# Nanobody mutations against a vacuolar protein sorting-associated protein 16 like target

A glutamine stood out in the binding site on vacuolar protein sorting-associated protein 16 like, from Dissostichus eleginoides. It sat in a helix, where the starting nanobody's CDR1 and CDR3 both reached it. Nearby, CDR3 paired with a target strand, while CDR2 and the framework covered other strands. All structures and binding outcomes here were computed, with no measurements behind them.

Target sequence: MSFITANWNPLGEAFYRSWKSGPVVQVGWTVSDELLLVQEDGSVLIYDVFGTFKRHFSMGQEVVQSQVLEAQVFHSPYGTGVAIVTGSSRFTLATNIDDLKLRRLPEVPGLGPQSGSIVHMSVSFSYKYLALFTETGHLWDRPLHLQVSDQLGA

Starting nanobody: QVQLQESGGGLVQAGGSLRLSCAASGRTLSIVDMAWFRQTPGKEREFVAAILWSTGKTLYADSVKGRLTISRGNAKNTVSLQMNVLKPDDTAVYYCAALIEYGDESIEYWGQGTQVTVSS

Modelled complex:
């Protein structure tokens, strides 16, 4: 698979980068105008607007086995976040990529093998809700509790 | 309480080699990945290399591919960075980072950094 990093710069040039590091599930932008890629194995890769690879982090050990089905890059007062859902229908949230803490979200009641694969996921503009759609039908949105980890403490 | 300790930094001639090591200590650890970053004065910290703990998958910044190699160290919870054919541009403070899993949360930890200086 290949991708092209292209942006509007003062010289009118586009930047090109050949991609060979495995399947990409989602592409998004950080609040700092960096390109964020989510791979099937849960790797998150961040490039600047010039295509320079800036950093990597993982969305957890479990995701390596179950693989990412859908991902969403979102923005909140806490920064740039990433939400993923896996083939095992588990959800993991990074609320701020610049102060990385990952949190598995509670399972969605009623979501299971009979629901089919999740085919779309979206974080609401207010960052308070996560919408899910499956191949068999429409699921209700769920609250996205960005501050829950602060209440748990150490 | 995870603590990361880097070692192996120092002064080296251009074209030379260094081996950095980072050990994660603390209570029982479930490591998701470990990584090296570097920072030069006046610049933002930049990614160098990472290794995913469960699979051994490695990732490298383009500027270091073929010259630097990340691997698990000989000791438990240790990562190494073999640095070959060093250039003056590789001069930086090198930081170790680890993403550690605790139940349903994972937290990123950083070391204190070790200086690498490459002279002409």
């Amino acid at each position: 698979m290949s991708f092209i990093t292209a942006n509007w710069n003062p010289l009118g040039e586009a930047f090109y980068r050949s991609w060979k590091s495995g399947p990409v599930v989602q592409v998004g932008w950080t609040v700092s105008d960096e390109l964020l890629l989510v791979q099937e194995d849960g790797s998150v890769l961040i490039y600047d607007v010039f295509g320079t690879f800036k950093r990597h982090f993982s969305m957890g050990q479990e995701v390596v086995q179950s693989q990412v089905l859908e991902a969403q890059v979102f923005h909140s007062p806490y920064g740039t976040g990433v939400a993923i859902v896996t083939g095992s229908s588990r959800f993991t949230l990074a609320t701020n990529i610049d102060d990385l803490k990952l949190r598995r979200l509670p399972e969605v009641p009623g979501l299971g093998p009979q629901s089919g694969s999740i085919v779309h996921m979206s974080v609401s503009f207010s960052y308070k809700y996560l919408a899910l759609f499956t191949e068999t039908g429409h699921l209700w949105d769920r609250p996205l509790h960005l501050q829950v980890s602060d209440q748990l403490g150490a | 309480q995870v603590q990361l300790q880097e070692s192996g930094g120092g002064l080296v001639q251009a074209g030379g080699s260094l081996r950095l090591s980072c050990a994660a200590s603390g209570r029982t650890l479930s490591i998701v990945d470990m990584a090296w970053f570097r920072q030069t004065p006046g610049k933002e910290r930049e990614f160098v290399a990472a290794i995913l703990w469960s699979t051994g998958k490695t990732l490298y910044a383009d500027s270091v591919k073929g010259r630097l190699t990340i691997s698990r160290g000989n000791a438990k919870n240790t990562v190494s960075l073999q640095m070959n054919v060093l250039k003056p541009d590789d001069t930086a403070v090198y930081y170790c980072a680890a993403l550690i899993e605790y139940g349903d949360e994972s937290i990123e930890y950083w070391g204190q950094g070790t200086q690498v200086t490459v002279s002409s």

Numbering is sequential along each chain, and all mutations were in the binder.

## K57R/E108I

In CDR2, Lys57 hydrogen-bonded to target Gln39 and formed a salt bridge with target Asp41. In CDR3, Glu108 lay against target Leu100, their backbones hydrogen-bonded. K57R/E108I was predicted to strongly disfavor binding relative to the start. No reliable binding mode emerged to show which mutation was responsible.

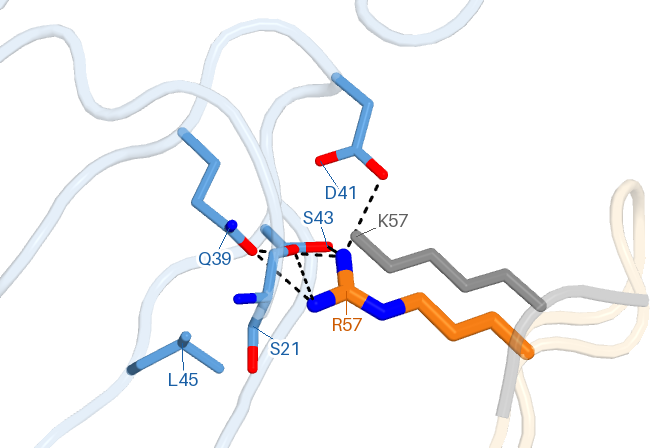
K57R near target Gln39, Asp41 and Ser43, with the old side chain gray, the new one orange and target residues blue. In every panel, a dashed line is a polar contact in that particular model; the discussion ignores those that don't recur across predictions.

## S106L/E108Y

Binder Ser106 and Glu108 rested on target Leu102 and Leu100, respectively, and paired with their backbones. Introducing S106L/E108Y sharply lowered predicted affinity, and the binder could not be placed with confidence. The bulkier side chains may have hindered strand pairing.

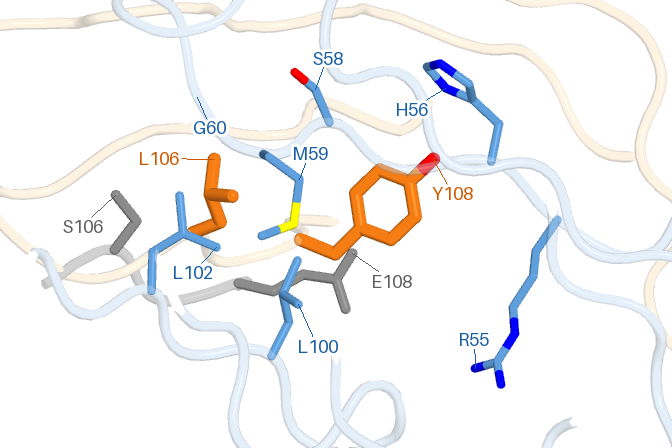
S106L/E108Y near target Ser58, Leu100 and Leu102.

## S30V/V32L/S106F

In CDR1, Ser30 hydrogen-bonded to target Gln61, the helix glutamine, and Val32 touched target Gly60 and Gln61. Binder Ser106 paired with target Leu102. In the model, S30V/V32L/S106F rendered the binder far less sticky. Its position was uncertain, but crowding or the missing Ser30 hydroxyl could have contributed.

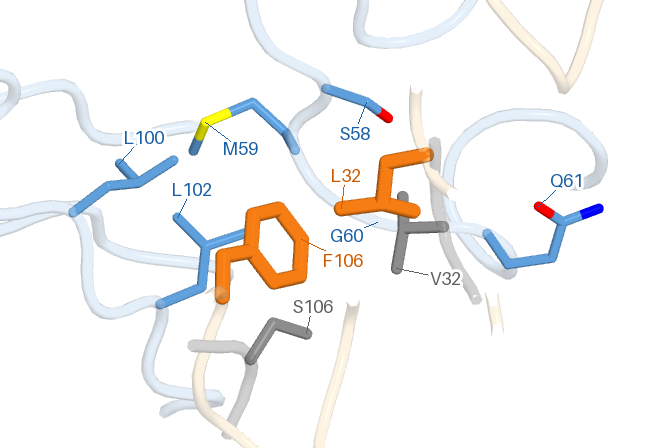
V32L/S106F near target Gly60, Gln61 and Leu102.

## S30R/S54A

Binder Ser30 hydrogen-bonded to target Gln61, while Ser54 in CDR2 grazed target Val64. S30R/S54A was expected to leave the complex about as stable, so the start remained the running best. Both new residues only brushed Gln61, binder Val32 lost its packing there, and framework Phe47 lost its packing with target His56. These losses did not explain the neutral result.

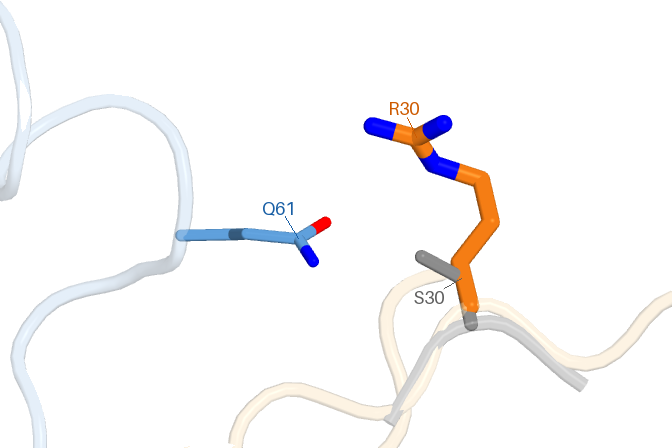
S30R beside target Gln61.

## T55E/L99Y/S106K

Binder Thr55 skimmed target Val64, binder Leu99 lay against target Leu100 and Leu102, and binder Ser106 paired with the latter. Computationally, this design bound very unfavorably compared with the running best. It had no dependable pose, perhaps because larger, polar side chains fitted poorly beside the target leucines.

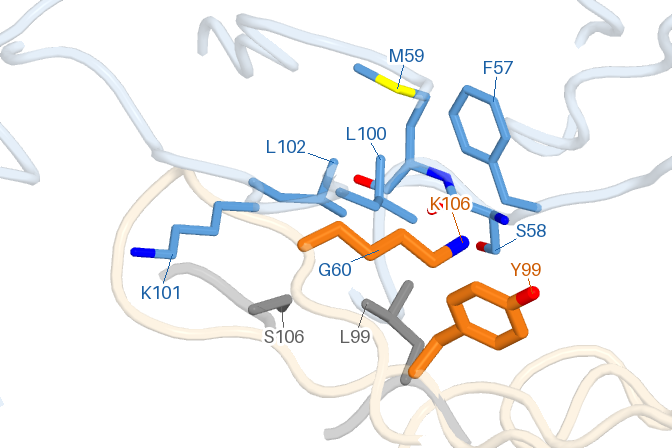
L99Y/S106K overlaid on the earlier pose, near target Phe57, Leu100 and Leu102.

## L52I/I107T/E108Q

Binder Leu52 lightly touched target Asp41, Ser43 and His56. In CDR3, Ile107 brushed target Leu100 and Lys101, and Glu108 paired with target Leu100. L52I/I107T/E108Q made a tighter predicted binder, which became the running best.

Ile52 now packed against target His56, and binder Asp33 gained a hydrogen bond to target Ser58. Thr107 and Gln108 kept their predecessors' contacts. A closer fit at His56 may have helped, though no mutation was tested alone.

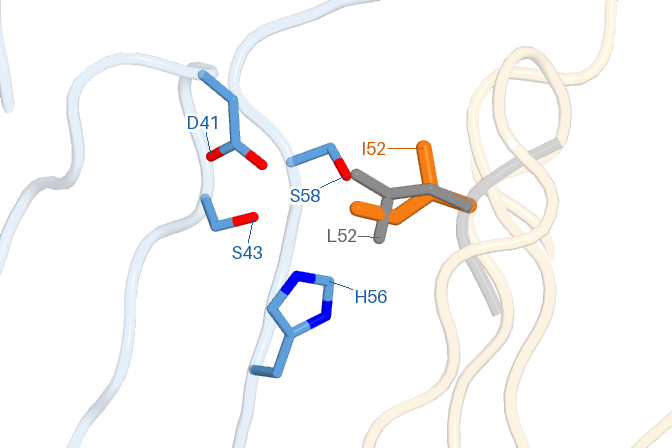
L52I among target Asp41, Ser43, His56 and Ser58.

## S54A/T55S

Binder Ser54 and Thr55 both made glancing contact with target Val64. S54A/T55S was predicted to favor binding and was carried forward. Ala54 settled against Val64, Ser55 stayed peripheral, and binder Ala50 gained contact with target His56.

A methyl group plausibly suited the nonpolar valine. However, Ala54 had not packed there in S30R/S54A, so any benefit seemed to depend on context.

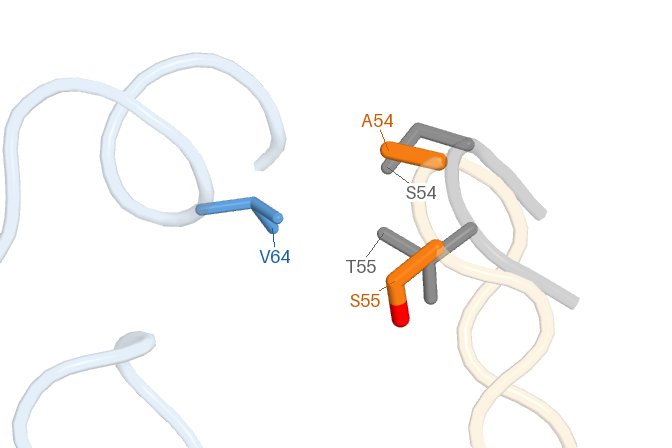
S54A/T55S beside target Val64.

## D104Y/Q108T

Binder Asp104 held target Arg104 through backbone pairing, packing and a salt bridge, while binder Gln108 paired with target Leu100. Introducing D104Y/Q108T greatly lowered computed affinity.

Tyr104 kept the pairing and packing but not the salt bridge. Thr108 hydrogen-bonded to the Leu100 backbone without the former pairing or packing. Binder Asp33 also lost a hydrogen bond to target Ser58, and binder Lys65 approached the like-charged target Arg17. A weaker grip along the strand probably contributed.

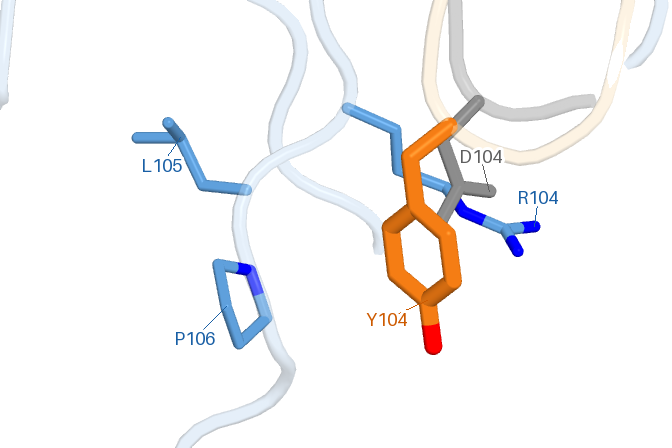
D104Y near target Arg104, Leu105 and Pro106.

## I31S/I52H

Binder Ile31 grazed target Gln61, and binder Ile52 leaned on target His56. I31S/I52H left the modelled binder much less sticky, with no credible placement. Polar histidine may have been a poor substitute for an aliphatic side chain, or losing Ile31 may have unsettled CDR1.

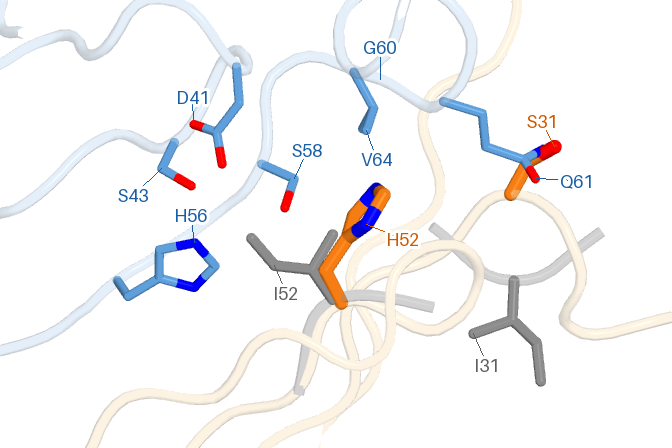
I31S/I52H overlaid on the earlier pose, near target His56, Ser58 and Gln61.

## V32H/L99A

Binder Val32 covered target Gly60 and Gln61, and binder Leu99 met target Leu100 and Leu102. V32H/L99A was expected to weaken the complex severely. The new contacts could not be trusted, but alanine probably left the leucines poorly covered, and histidine may have been too large beside Gly60.

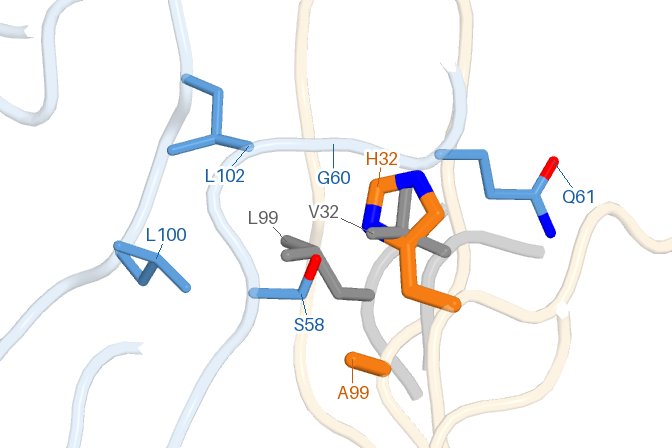
V32H/L99A near target Gly60, Gln61, Leu100 and Leu102.

## A50N/K57Y/E101Y

Binder Ala50 touched target His56, binder Lys57 engaged target Gln39, Asp41 and Ser43, and binder Glu101 hydrogen-bonded to target Gln61. Computationally, A50N/K57Y/E101Y bound far less favorably than the running best. No convincing arrangement was found. Replacing charged hydrogen-bonding partners with aromatic rings was a plausible cause.

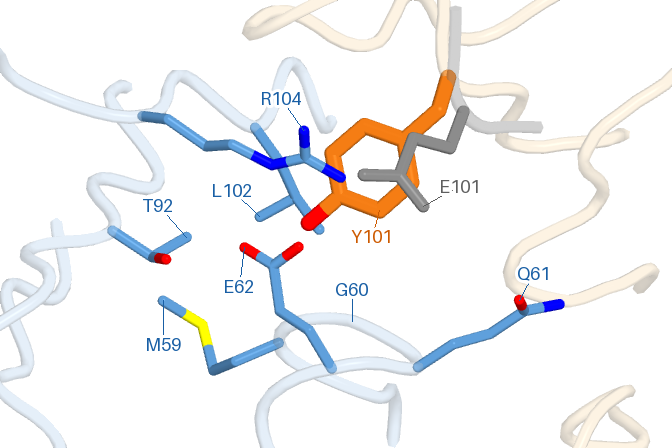
E101Y near target Gln61, Glu62 and Arg104.

## S30T/E105R/S106D

Binder Ser30 hydrogen-bonded to target Gln61. In CDR3, Glu105 skirted target Lys101, Leu102 and Arg103, and Ser106 paired with target Leu102. S30T/E105R/S106D made a looser predicted binder than the running best.

Thr30 only brushed Gln61, and Arg105 lay against the similarly positive Arg103. Asp106 kept the backbone pairing and formed a salt bridge with target Arg104, but binder Asp104 lost its own bridge and packing there. Binder Leu99 also slipped off target Leu102. Repulsion and lost contacts may have outweighed the new bridge.

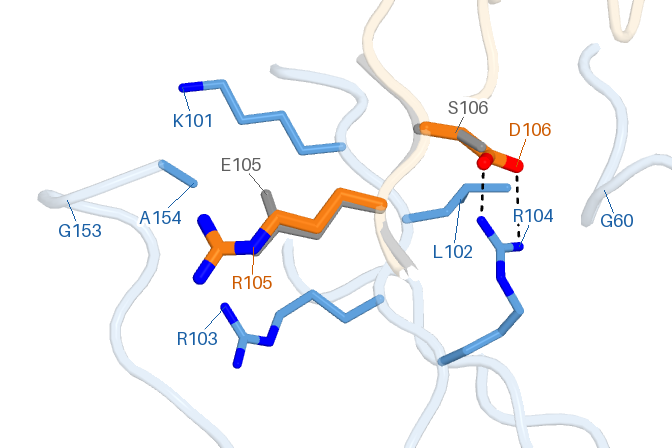
E105R/S106D near target Leu102, Arg103 and Arg104.

## I52V/W53F

Binder Ile52 rested on target His56, whereas binder Trp53 had no consistent target contact. I52V/W53F was predicted to favor binding and became the running best. Val52 only grazed target His56, Ser58 and Val64, Phe53 found no lasting partner, and binder Ala50 lost its packing with His56. The contacts did not explain the gain.

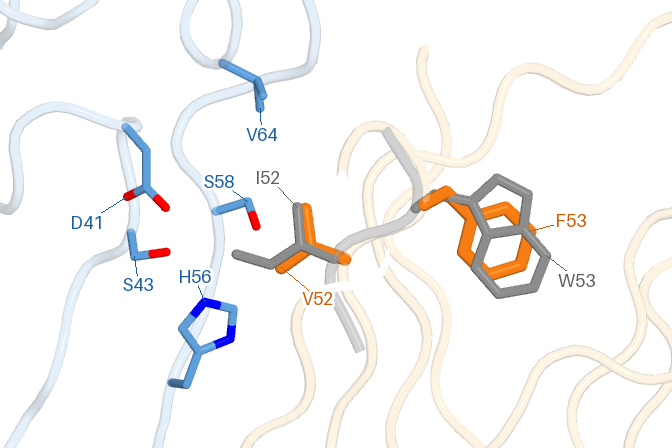
I52V/W53F near target His56, Ser58 and Val64.

## D104S/S106P

Binder Asp104 and Ser106 packed and paired backbones with target Arg104 and Leu102, respectively. Introducing D104S/S106P steeply lowered predicted affinity.

Ser104 made no stable contact, while Pro106 retained the Leu102 interactions. Binder Leu99 lost its packing with target Leu100, and binder Glu101 lost its hydrogen bond to target Gln61. Either the lost anchor or proline's rigidity could have shifted CDR3.

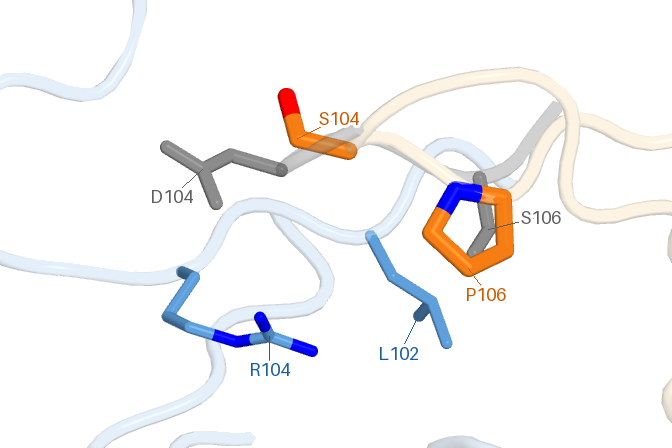
D104S/S106P near target Leu102 and Arg104.

## V52I/S55T

Binder Val52 lightly touched target His56, Ser58 and Val64, and binder Ser55 also brushed Val64. In the model, V52I/S55T rendered the binder less sticky, and it was not kept. Ile52 regained packing with His56, while Thr55 stayed marginal. More contact thus gave no net benefit, and smaller side chains may simply have suited this loop.

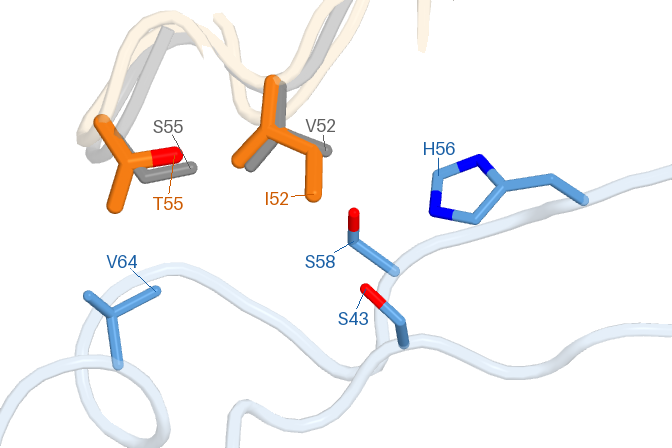
V52I/S55T near target His56, Ser58 and Val64.

## L52V/W53F/S54A/T55S/I107T/E108Q

The best design overall came from L52I/I107T/E108Q, then S54A/T55S, then I52V/W53F. It was predicted to bind far better than the start, with a confidently modelled interface.

Final sequence: QVQLQESGGGLVQAGGSLRLSCAASGRTLSIVDMAWFRQTPGKEREFVAAIVFASGKTLYADSVKGRLTISRGNAKNTVSLQMNVLKPDDTAVYYCAALIEYGDESTQYWGQGTQVTVSS

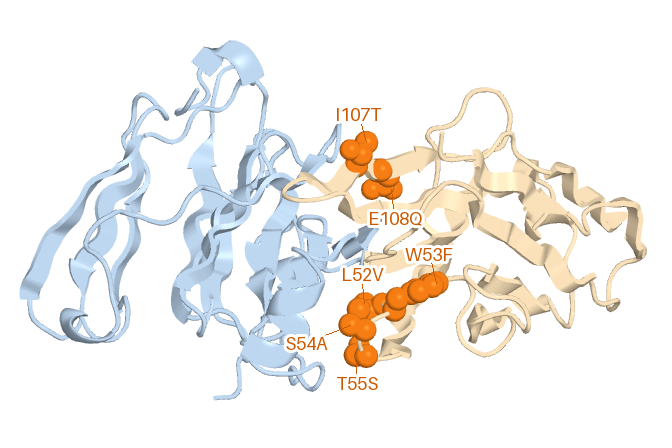
The final complex, with the target pale blue, the binder pale orange and side chains that differ from the start as orange spheres.

The predictions favored a CDR3 whose positions 104, 106 and 108 paired with the backbones of target Arg104, Leu102 and Leu100. Aspartate, a small serine and glutamine filled those roles, with binder Leu99 covering the target leucines. Target Gln61 was best served by hydrogen bonds from binder Ser30 and Glu101 and by compact, nonpolar Val32. Binder Asp33 bonded to target Ser58, and positive Lys57 complemented target Gln39, Asp41 and Ser43. Framework Phe47 and Leu59, never varied, packed along target residues 53 to 56.

The favored CDR2 had smaller side chains at positions 52 to 55, including alanine against target Val64. The predictions argued against bulk at binder positions 32 and 106, positive charge near target Arg103, and replacing binder Lys57, Leu99, Glu101 or Asp104. Because mutations always came in groups, each single-position preference remained an inference.